Editing a nanobody against a UPF0102 protein

The nanobody in this study covers one face of a helix, along with nearby loops and a strand, on UPF0102 protein DDY38_10335 from a Bacillota bacterium. The surface mixes positively charged arginines with small hydrophobic residues and aromatic rings. None of these binders has been made or tested, so every structure and outcome is computed.

Target sequence: MVAVPCTVAPSGVWSMNKQAVGKKGEEFAMATARAEGYQVIEHNYRCPLGEIDLILQKGDIVVFAEVKTRRGDSFGEAWESVTESKQERIRRVAAWYVRERDLCQCTFRFDVFSIHIERQPCQYRWFKDAF

Starting nanobody: QVQLQESGGGLVQAGGSLRLSCAVSGSISIIYFMDWYRQAPGKQRELVASLDDLGSTNYADSVKGRFTITRDNAKNTVYLQMNSLKPEDTAVYYCHAILTLRYQPHRFSSYWGQGTQVTVSS

Predicted structure:
């Protein structure tokens, strides 16, 4: 008997809709971050300049993280990088956040979580200081 | 290291105009926001105008249509053009910036000028 380490569809086919997949991926990322001693201080933060998926903190380090969640229904899927345009948008939103919350005494980091939610076993990578 | 130097304040009659300047110096990588704040006696400091690194502006409702924030990138200087001044605009005006330093790319830094007095007489 083989234990299944992640959520697995039965031998038939069904799929979560796009919003449910994204939410589950974000919940997984938050749990993973907490297990490493990070606090989740924002989830889906919005400001006039854009959005950040997760904002985490551990001590002096504030992390602005993008969460990429994929289902395993496409062959040749690879870990995706955040485009330079998206990176710059995230940096601007981070600057807005730091001003709004008076966090200029902190060091910041930009991370990417890449999560394959329907693969068996479930796979993820946490790219720290990704950009 | 980084210095913000305001100038252009003074005494002006109601209905008049002033232009404030804020010159920024130092080893700067990126300036994300250049802001003008003001503080009247007995009141909290308030954001008056903000200009981001892409040229987008934001203004307090009390000054919309009368004040304009602009930047001269060649001089690394930000301006606040204040028209149709009212006695209620009397305050110390502060330049403020959120930026990253060339040698500290993992920190956002906040810098304030020393302030310049604007007095609008009736």
């Amino acid at each position: 008997m083989v234990a299944v380490p992640c959520t697995v569809a039965p031998s038939g086919v069904w799929s979560m809709n796009k919003q449910a997949v994204g939410k589950k991926g974000e919940e997984f990322a938050m749990a993973t971050a907490r297990a490493e001693g990070y606090q989740v201080i924002e989830h889906n933060y919005r400001c006039p300049l854009g959005e950040i998926d997760l904002i985490l903190q551990k001590g002096d380090i504030v992390v602005f993280a993008e969460v990429k969640t994929r289902r395993g229904d496409s062959f040749g899927e690879a870990w995706e990088s955040v485009t330079e345009s998206k990176q710059e948008r995230i940096r601007r939103v981070a600057a807005w956040y730091v001003r709004e919350r008076d966090l200029c005494q902190c060091t910041f980091r930009f991370d990417v979580f890449s999560i394959h939610i329907e693969r068996q076993p479930c796979q993820y990578r946490w790219f720290k200081d990704a950009f | 290291q980084v210095q913000l130097q305001e100038s252009g304040g003074g005494l002006v009659q109601a209905g008049g105009s002033l232009r404030l300047s804020c010159a920024v110096s130092g080893s700067i990588s990126i300036i994300y926001f250049m802001d003008w704040y003001r503080q009247a006696p007995g009141k909290q400091r308030e954001l008056v105008a903000s200009l981001d690194d892409l040229g987008s502006t934001n203004y307090a409702d009390s000054v919309k249509g009368r004040f304009t924030i602009t930047r001269d990138n060649a001089k690394n200087t930000v301006y606040l053009q204040m028209n149709s001044l009212k006695p209620e605009d009397t305050a110390v005006y502060y330049c403020h910036a959120i930026l990253t330093l060339r040698y500290q790319p993992h920190r956002f830094s906040s810098y304030w000028g020393q302030g310049t007095q604007v007095t609008v007489s009736s």

Residues are numbered sequentially along each chain, not by an antibody scheme. At the start, the binder's Tyr32 and Phe33 in CDR1 lie on the helix, Asp53 and Leu54 in CDR2 meet target Arg92, and CDR3 reaches the strand. Binder Asp35 and Ser50 both engage target Arg99. Every edit is to the binder, and each mutant is built on and compared with the best design so far, called the template.

1. What does Phe33→Leu do, replacing a CDR1 ring that rests on target Leu49, Ala95, Trp96 and Arg99? Prediction: The mutant is more likely to bind, by the model, and becomes the template. Leucine keeps only target Ala95 and Arg99. The binder shifts, bringing its Ile30 against target Glu88 and losing a backbone hydrogen bond at its His106. A smaller hydrophobic side chain may let it sit more comfortably on the helix.

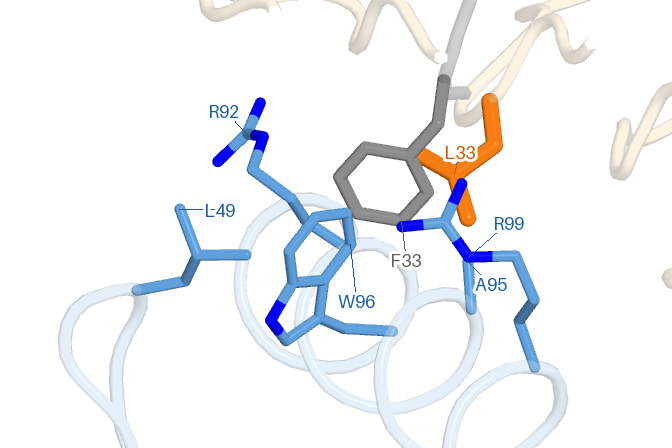
Phe33→Leu, with the old side chain in gray, the new one in orange, and target Leu49, Arg92, Ala95, Trp96 and Arg99 in blue. Here and below, any dashes link polar atoms that lie close in one sampled model; a bond that most other predictions lack is treated as absent in the text.

2. What about Leu33→Phe/His106→Asn, where the leucine touches target Ala95 and Arg99 and the CDR3 histidine grazes target Arg91? Prediction: Predicted affinity decreases, and the template stays. Phenylalanine regains target Leu49 and Trp96, while asparagine only brushes target Phe108. This fits a preference for leucine at position 33, though the second edit may contribute.

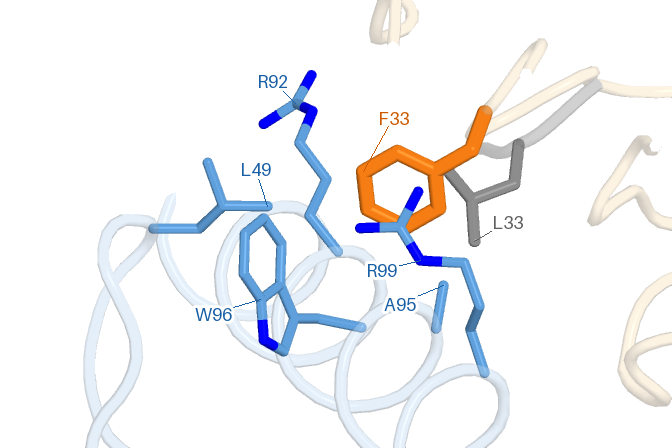
Leu33→Phe beside target Leu49, Ala95, Trp96 and Arg99.

3. How does Ile98→Phe fare, at a CDR3 position lying against target Ala95 and Val98? Prediction: The edit is computed to be strongly unfavorable and is dropped. The ring keeps both contacts and adds target Arg99 and Cys104. Touching more residues need not mean fitting better, and a rigid ring may be too bulky here.

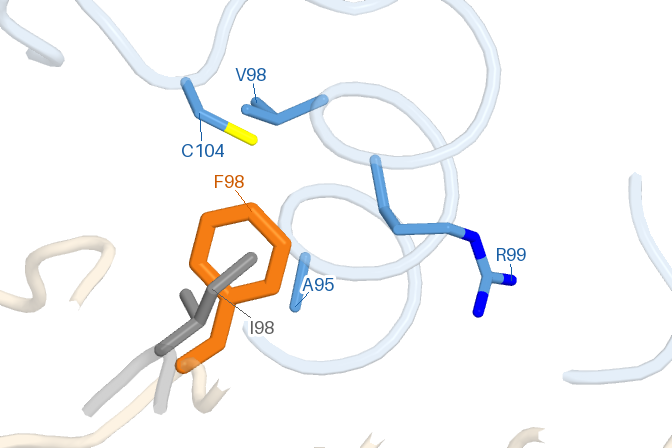
Ile98→Phe with target Ala95, Val98, Arg99 and Cys104.

4. Binder Tyr32 leans on target Arg91 and Arg92, so what follows from Tyr32→Arg? Prediction: Predicted affinity is about the same, and the template is unchanged. In a shifted pose, the new arginine forms a salt bridge with target Glu88 and touches target Arg91 and Ala95. Its charge also sits near both target arginines, so attraction and repulsion may roughly cancel.

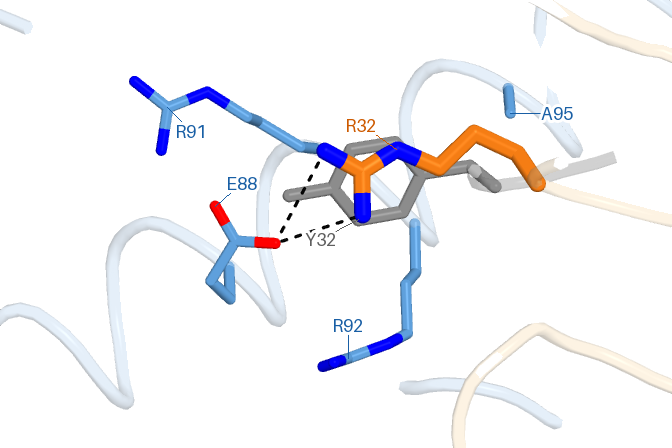
Tyr32→Arg among target Glu88, Arg91, Arg92 and Ala95.

5. And Tyr32→Met, which puts a flexible, uncharged chain in place of the same ring? Prediction: By the model, binding is about as likely as before, so tyrosine stays. The binder moves, and methionine lies along target Arg91, Arg92 and Ala95. The hydrocarbon stems of these arginines seem to accept a long chain about as well as a ring.

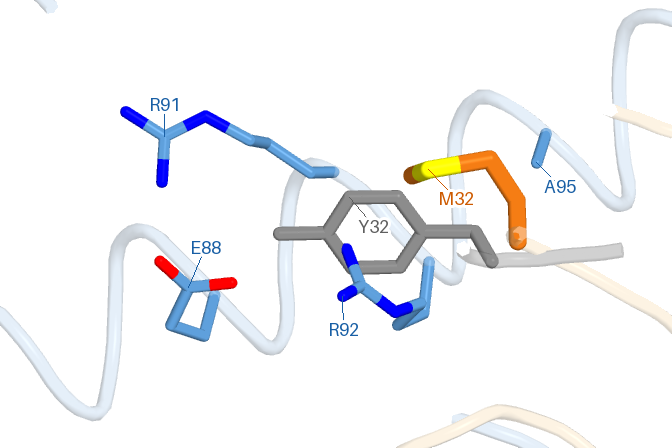
Tyr32→Met near target Glu88, Arg91, Arg92 and Ala95.

6. What happens with His106→Glu/Phe108→Trp in CDR3, where the histidine skims target Arg91 and the phenylalanine nestles among target Arg91, Ala94, Ala95, Phe108 and Phe110? Prediction: Predicted affinity decreases sharply, and neither edit is kept. Tryptophan adds target Val98, glutamate makes a backbone hydrogen bond with target Phe108, and the pose changes. The contacts do not explain the loss. The larger ring may crowd its hydrophobic site, or the new charge may be poorly placed.

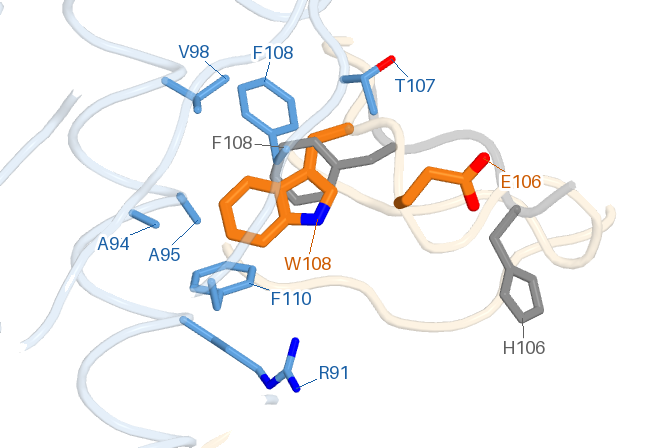
His106→Glu/Phe108→Trp, with the old binder laid onto the new pose, beside target Arg91, Ala94, Ala95, Val98, Phe108 and Phe110.

7. What is the effect of Asp35→Pro, at the CDR1 residue that forms a salt bridge with target Arg99? Prediction: The mutant is far less likely to bind, by the model, and is set aside. It cannot be placed reliably on the target. Proline has no charge to pair with arginine and no backbone NH, so it may both remove an anchor and disturb the nanobody's own fold.

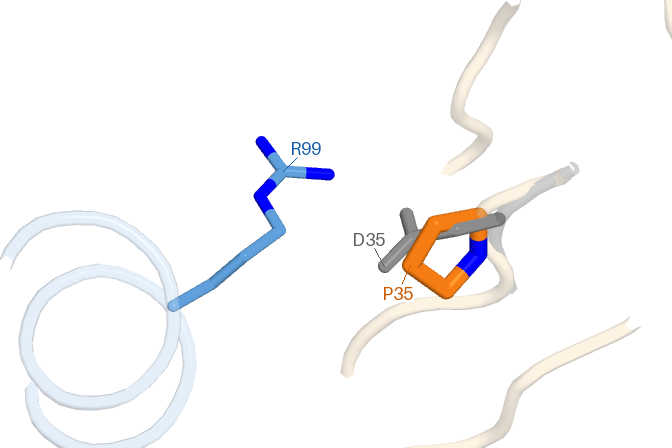
Asp35→Pro, laid onto the template's pose, next to target Arg99.

8. How does Asp53→Tyr/Ser110→Asn compare, given that the CDR2 aspartate pairs with target Arg92 and the CDR3 serine touches target Cys104? Prediction: The pair is computed to be roughly neutral and is not adopted. Tyrosine rests on target Arg92 and hydrogen-bonds to target Glu88, while asparagine keeps the cysteine contact. As the pose adjusts, binder Asp52 takes over the salt bridge, which may compensate for the lost aspartate.

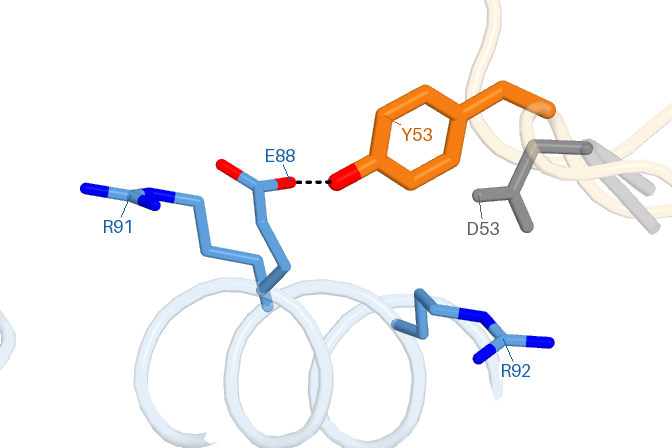
Asp53→Tyr with target Glu88, Arg91 and Arg92.

9. What comes of Leu54→Ala/Thr100→Ile, where the CDR2 leucine lies on target Arg92 and the CDR3 threonine hardly reaches target Arg91? Prediction: Predicted affinity increases, and both edits join Leu33 in the new template. Alanine still touches target Arg92, and isoleucine meets target Phe108. The binder resettles, bringing its Asp52 and Asn58 against target Leu49 and Pro48, respectively. The added hydrophobic contact, the reduced bulk in CDR2, or both could be responsible.

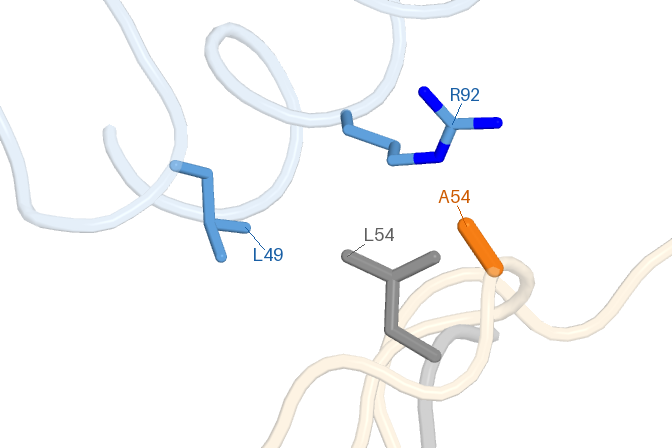
Leu54→Ala beside target Leu49 and Arg92.

10. Binder Tyr32 now touches target Arg91, Arg92 and Ala95, and binder Ile98 touches target Ala95 and Arg99, so what does Tyr32→Phe/Ile98→Asp do? Prediction: The combination is computed to be highly unfavorable and is discarded. No dependable pose emerges. Since position 32 has already tolerated larger changes, the likelier culprit is a charge forced into the hydrophobic seat at position 98, though neither edit is tried alone.

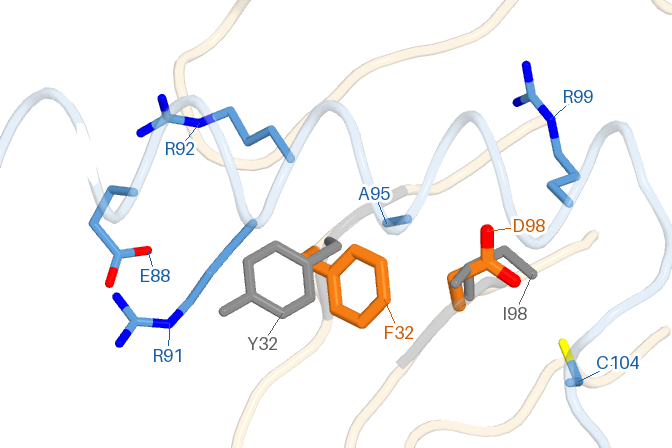
Tyr32→Phe/Ile98→Asp, laid onto the template's pose, with target Arg91, Arg92, Ala95 and Arg99.

11. What about Tyr32→Leu/Arg107→Tyr, changing that same tyrosine and a CDR3 arginine that lightly touches target Gln105 through Phe108? Prediction: By the model, this mutant is less likely to bind, so the template stands. The new tyrosine settles on target Gln105, Cys106 and Thr107, but leucine keeps only target Ala95. Lost contact with the two helix arginines may outweigh any gain, although the edit at 107 could itself be costly.

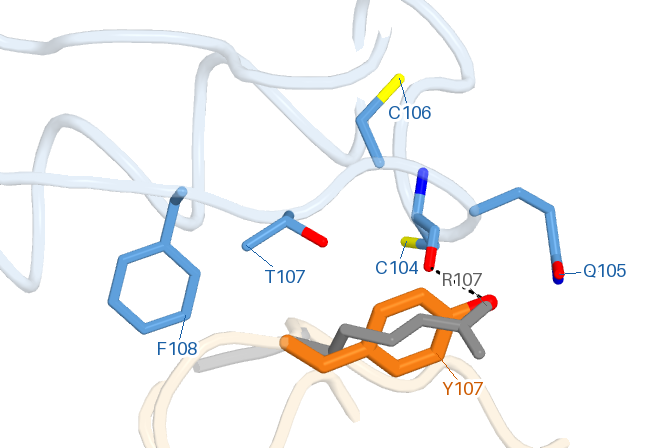
Arg107→Tyr along target Cys104, Gln105, Cys106, Thr107 and Phe108.

12. How does His106→Tyr fare, when the histidine in this template shares a backbone hydrogen bond with target Phe108? Prediction: Predicted affinity hardly moves, and histidine is retained. Tyrosine makes the same bond. Because it joins main-chain atoms, the choice between these two rings probably matters little.

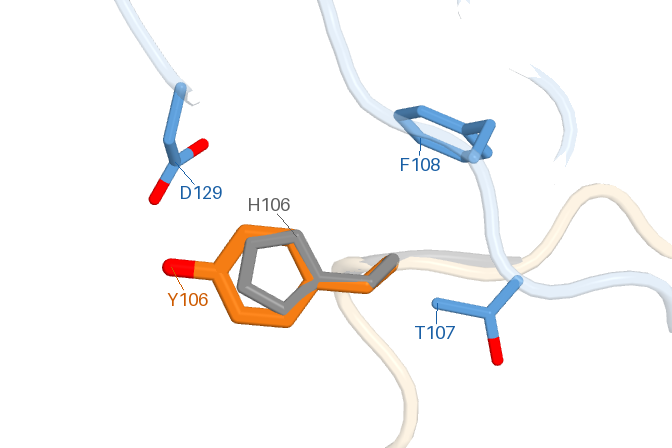
His106→Tyr near target Thr107, Phe108 and Asp129.

13. What follows from Leu33→His/Ser109→Leu, with the leucine now against target Ala95, Trp96 and Arg99 and the CDR3 serine just brushing target Cys104? Prediction: Predicted affinity decreases steeply, and both edits are dropped. Histidine touches target Ala95 and Trp96 and hydrogen-bonds to the target backbone at Arg92 and Trp96, but loses target Arg99. The new leucine remains peripheral. A polar ring in a largely nonpolar spot is a plausible cause, though the pairing leaves this unproven.

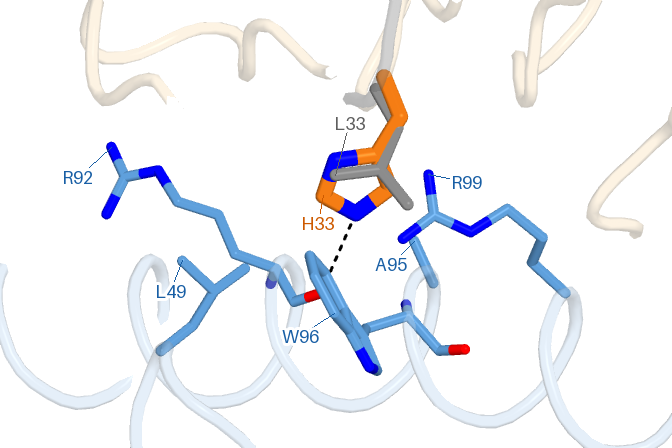
Leu33→His among target Leu49, Arg92, Ala95, Trp96 and Arg99.

14. What does Tyr32→Ile/Leu33→Ala do to the CDR1 neighbors that together cover target Arg91, Arg92, Ala95, Trp96 and Arg99? Prediction: Binding becomes much less likely, by the model, and the template stays. Isoleucine holds only target Arg91, and alanine scarcely reaches target Arg99. The binder shifts, gaining CDR3 contacts but losing the hydrogen bond from its Ser50. Shrinking both side chains probably leaves the helix poorly covered.

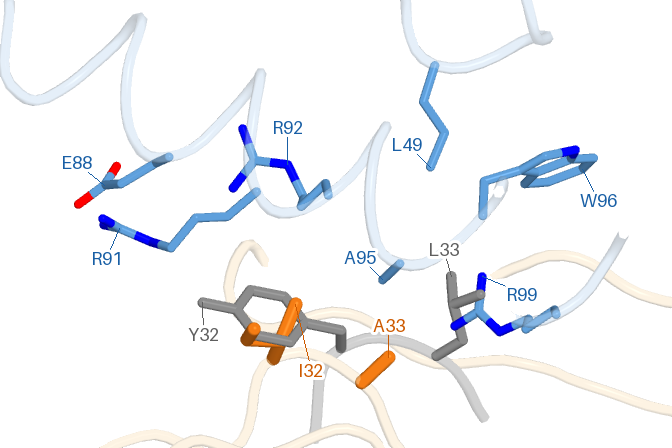
Tyr32→Ile/Leu33→Ala with target Arg91, Arg92, Ala95, Trp96 and Arg99.

15. What of Tyr32→Lys alone, replacing the ring that lies on target Arg91, Arg92 and Ala95? Prediction: The edit is computed to make little difference and is not carried forward. Lysine keeps those contacts, while the salt bridge to target Arg92 passes from binder Asp53 to Asp52. As with methionine and arginine, a long chain appears able to stand in for the ring.

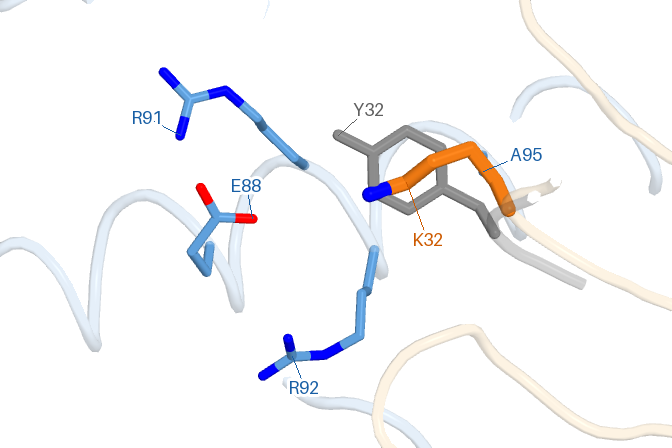
Tyr32→Lys beside target Glu88, Arg91, Arg92 and Ala95.

16. How does Asp35→Phe/Ser50→Ala turn out, changing the CDR1 and CDR2 residues that hold target Arg99 by a salt bridge and a hydrogen bond? Prediction: Predicted affinity decreases, so neither edit is kept. Phenylalanine lies against target Trp96 and Arg99, alanine grazes target Trp96, and binder Tyr37 supplies a new hydrogen bond to the arginine. These contacts apparently fall short of replacing the original polar pair.

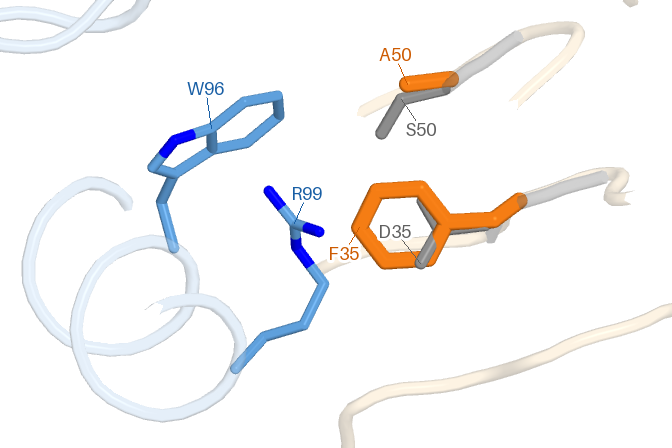
Asp35→Phe/Ser50→Ala next to target Trp96 and Arg99.

The best design overall is mutant 9, which carries Phe33→Leu/Leu54→Ala/Thr100→Ile. By the model, it is far more likely to bind than the starting nanobody, and its interface is predicted with confidence.

Final sequence: QVQLQESGGGLVQAGGSLRLSCAVSGSISIIYLMDWYRQAPGKQRELVASLDDAGSTNYADSVKGRFTITRDNAKNTVYLQMNSLKPEDTAVYYCHAILILRYQPHRFSSYWGQGTQVTVSS

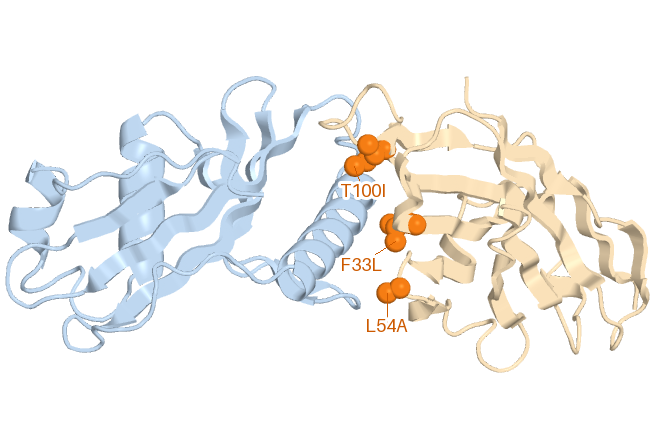
The whole final complex, with the target in pale blue, the binder in pale orange, and the side chains that differ from the start as orange spheres.

On this target, the predictions favor medium-sized hydrophobic side chains over the helix around target Ala95. Binder Leu33 and Ile98 fill that role, and each does better than phenylalanine. The binder's Phe108 spans the helix and the neighboring strand. A small Ala54 by target Arg92 and a hydrophobic Ile100 against target Phe108 are favored as a pair.

The predictions also favor polar partners for the target's arginines: binder Asp35 and Ser50 for target Arg99, and probably an aspartate at binder position 52 or 53 for target Arg92. Binder position 32 accepts tyrosine or a long chain such as methionine, lysine or arginine. Position 106, which bonds through its backbone, accepts histidine or tyrosine.

The clearest things to avoid are proline at binder position 35 and phenylalanine at 98. Paired edits also argue, less directly, against histidine or alanine at 33, aspartate at 98 and tryptophan at 108. Several mutants gain contacts and still lose predicted affinity, so a side chain that suits its site appears to be worth more than one that simply touches more of the target.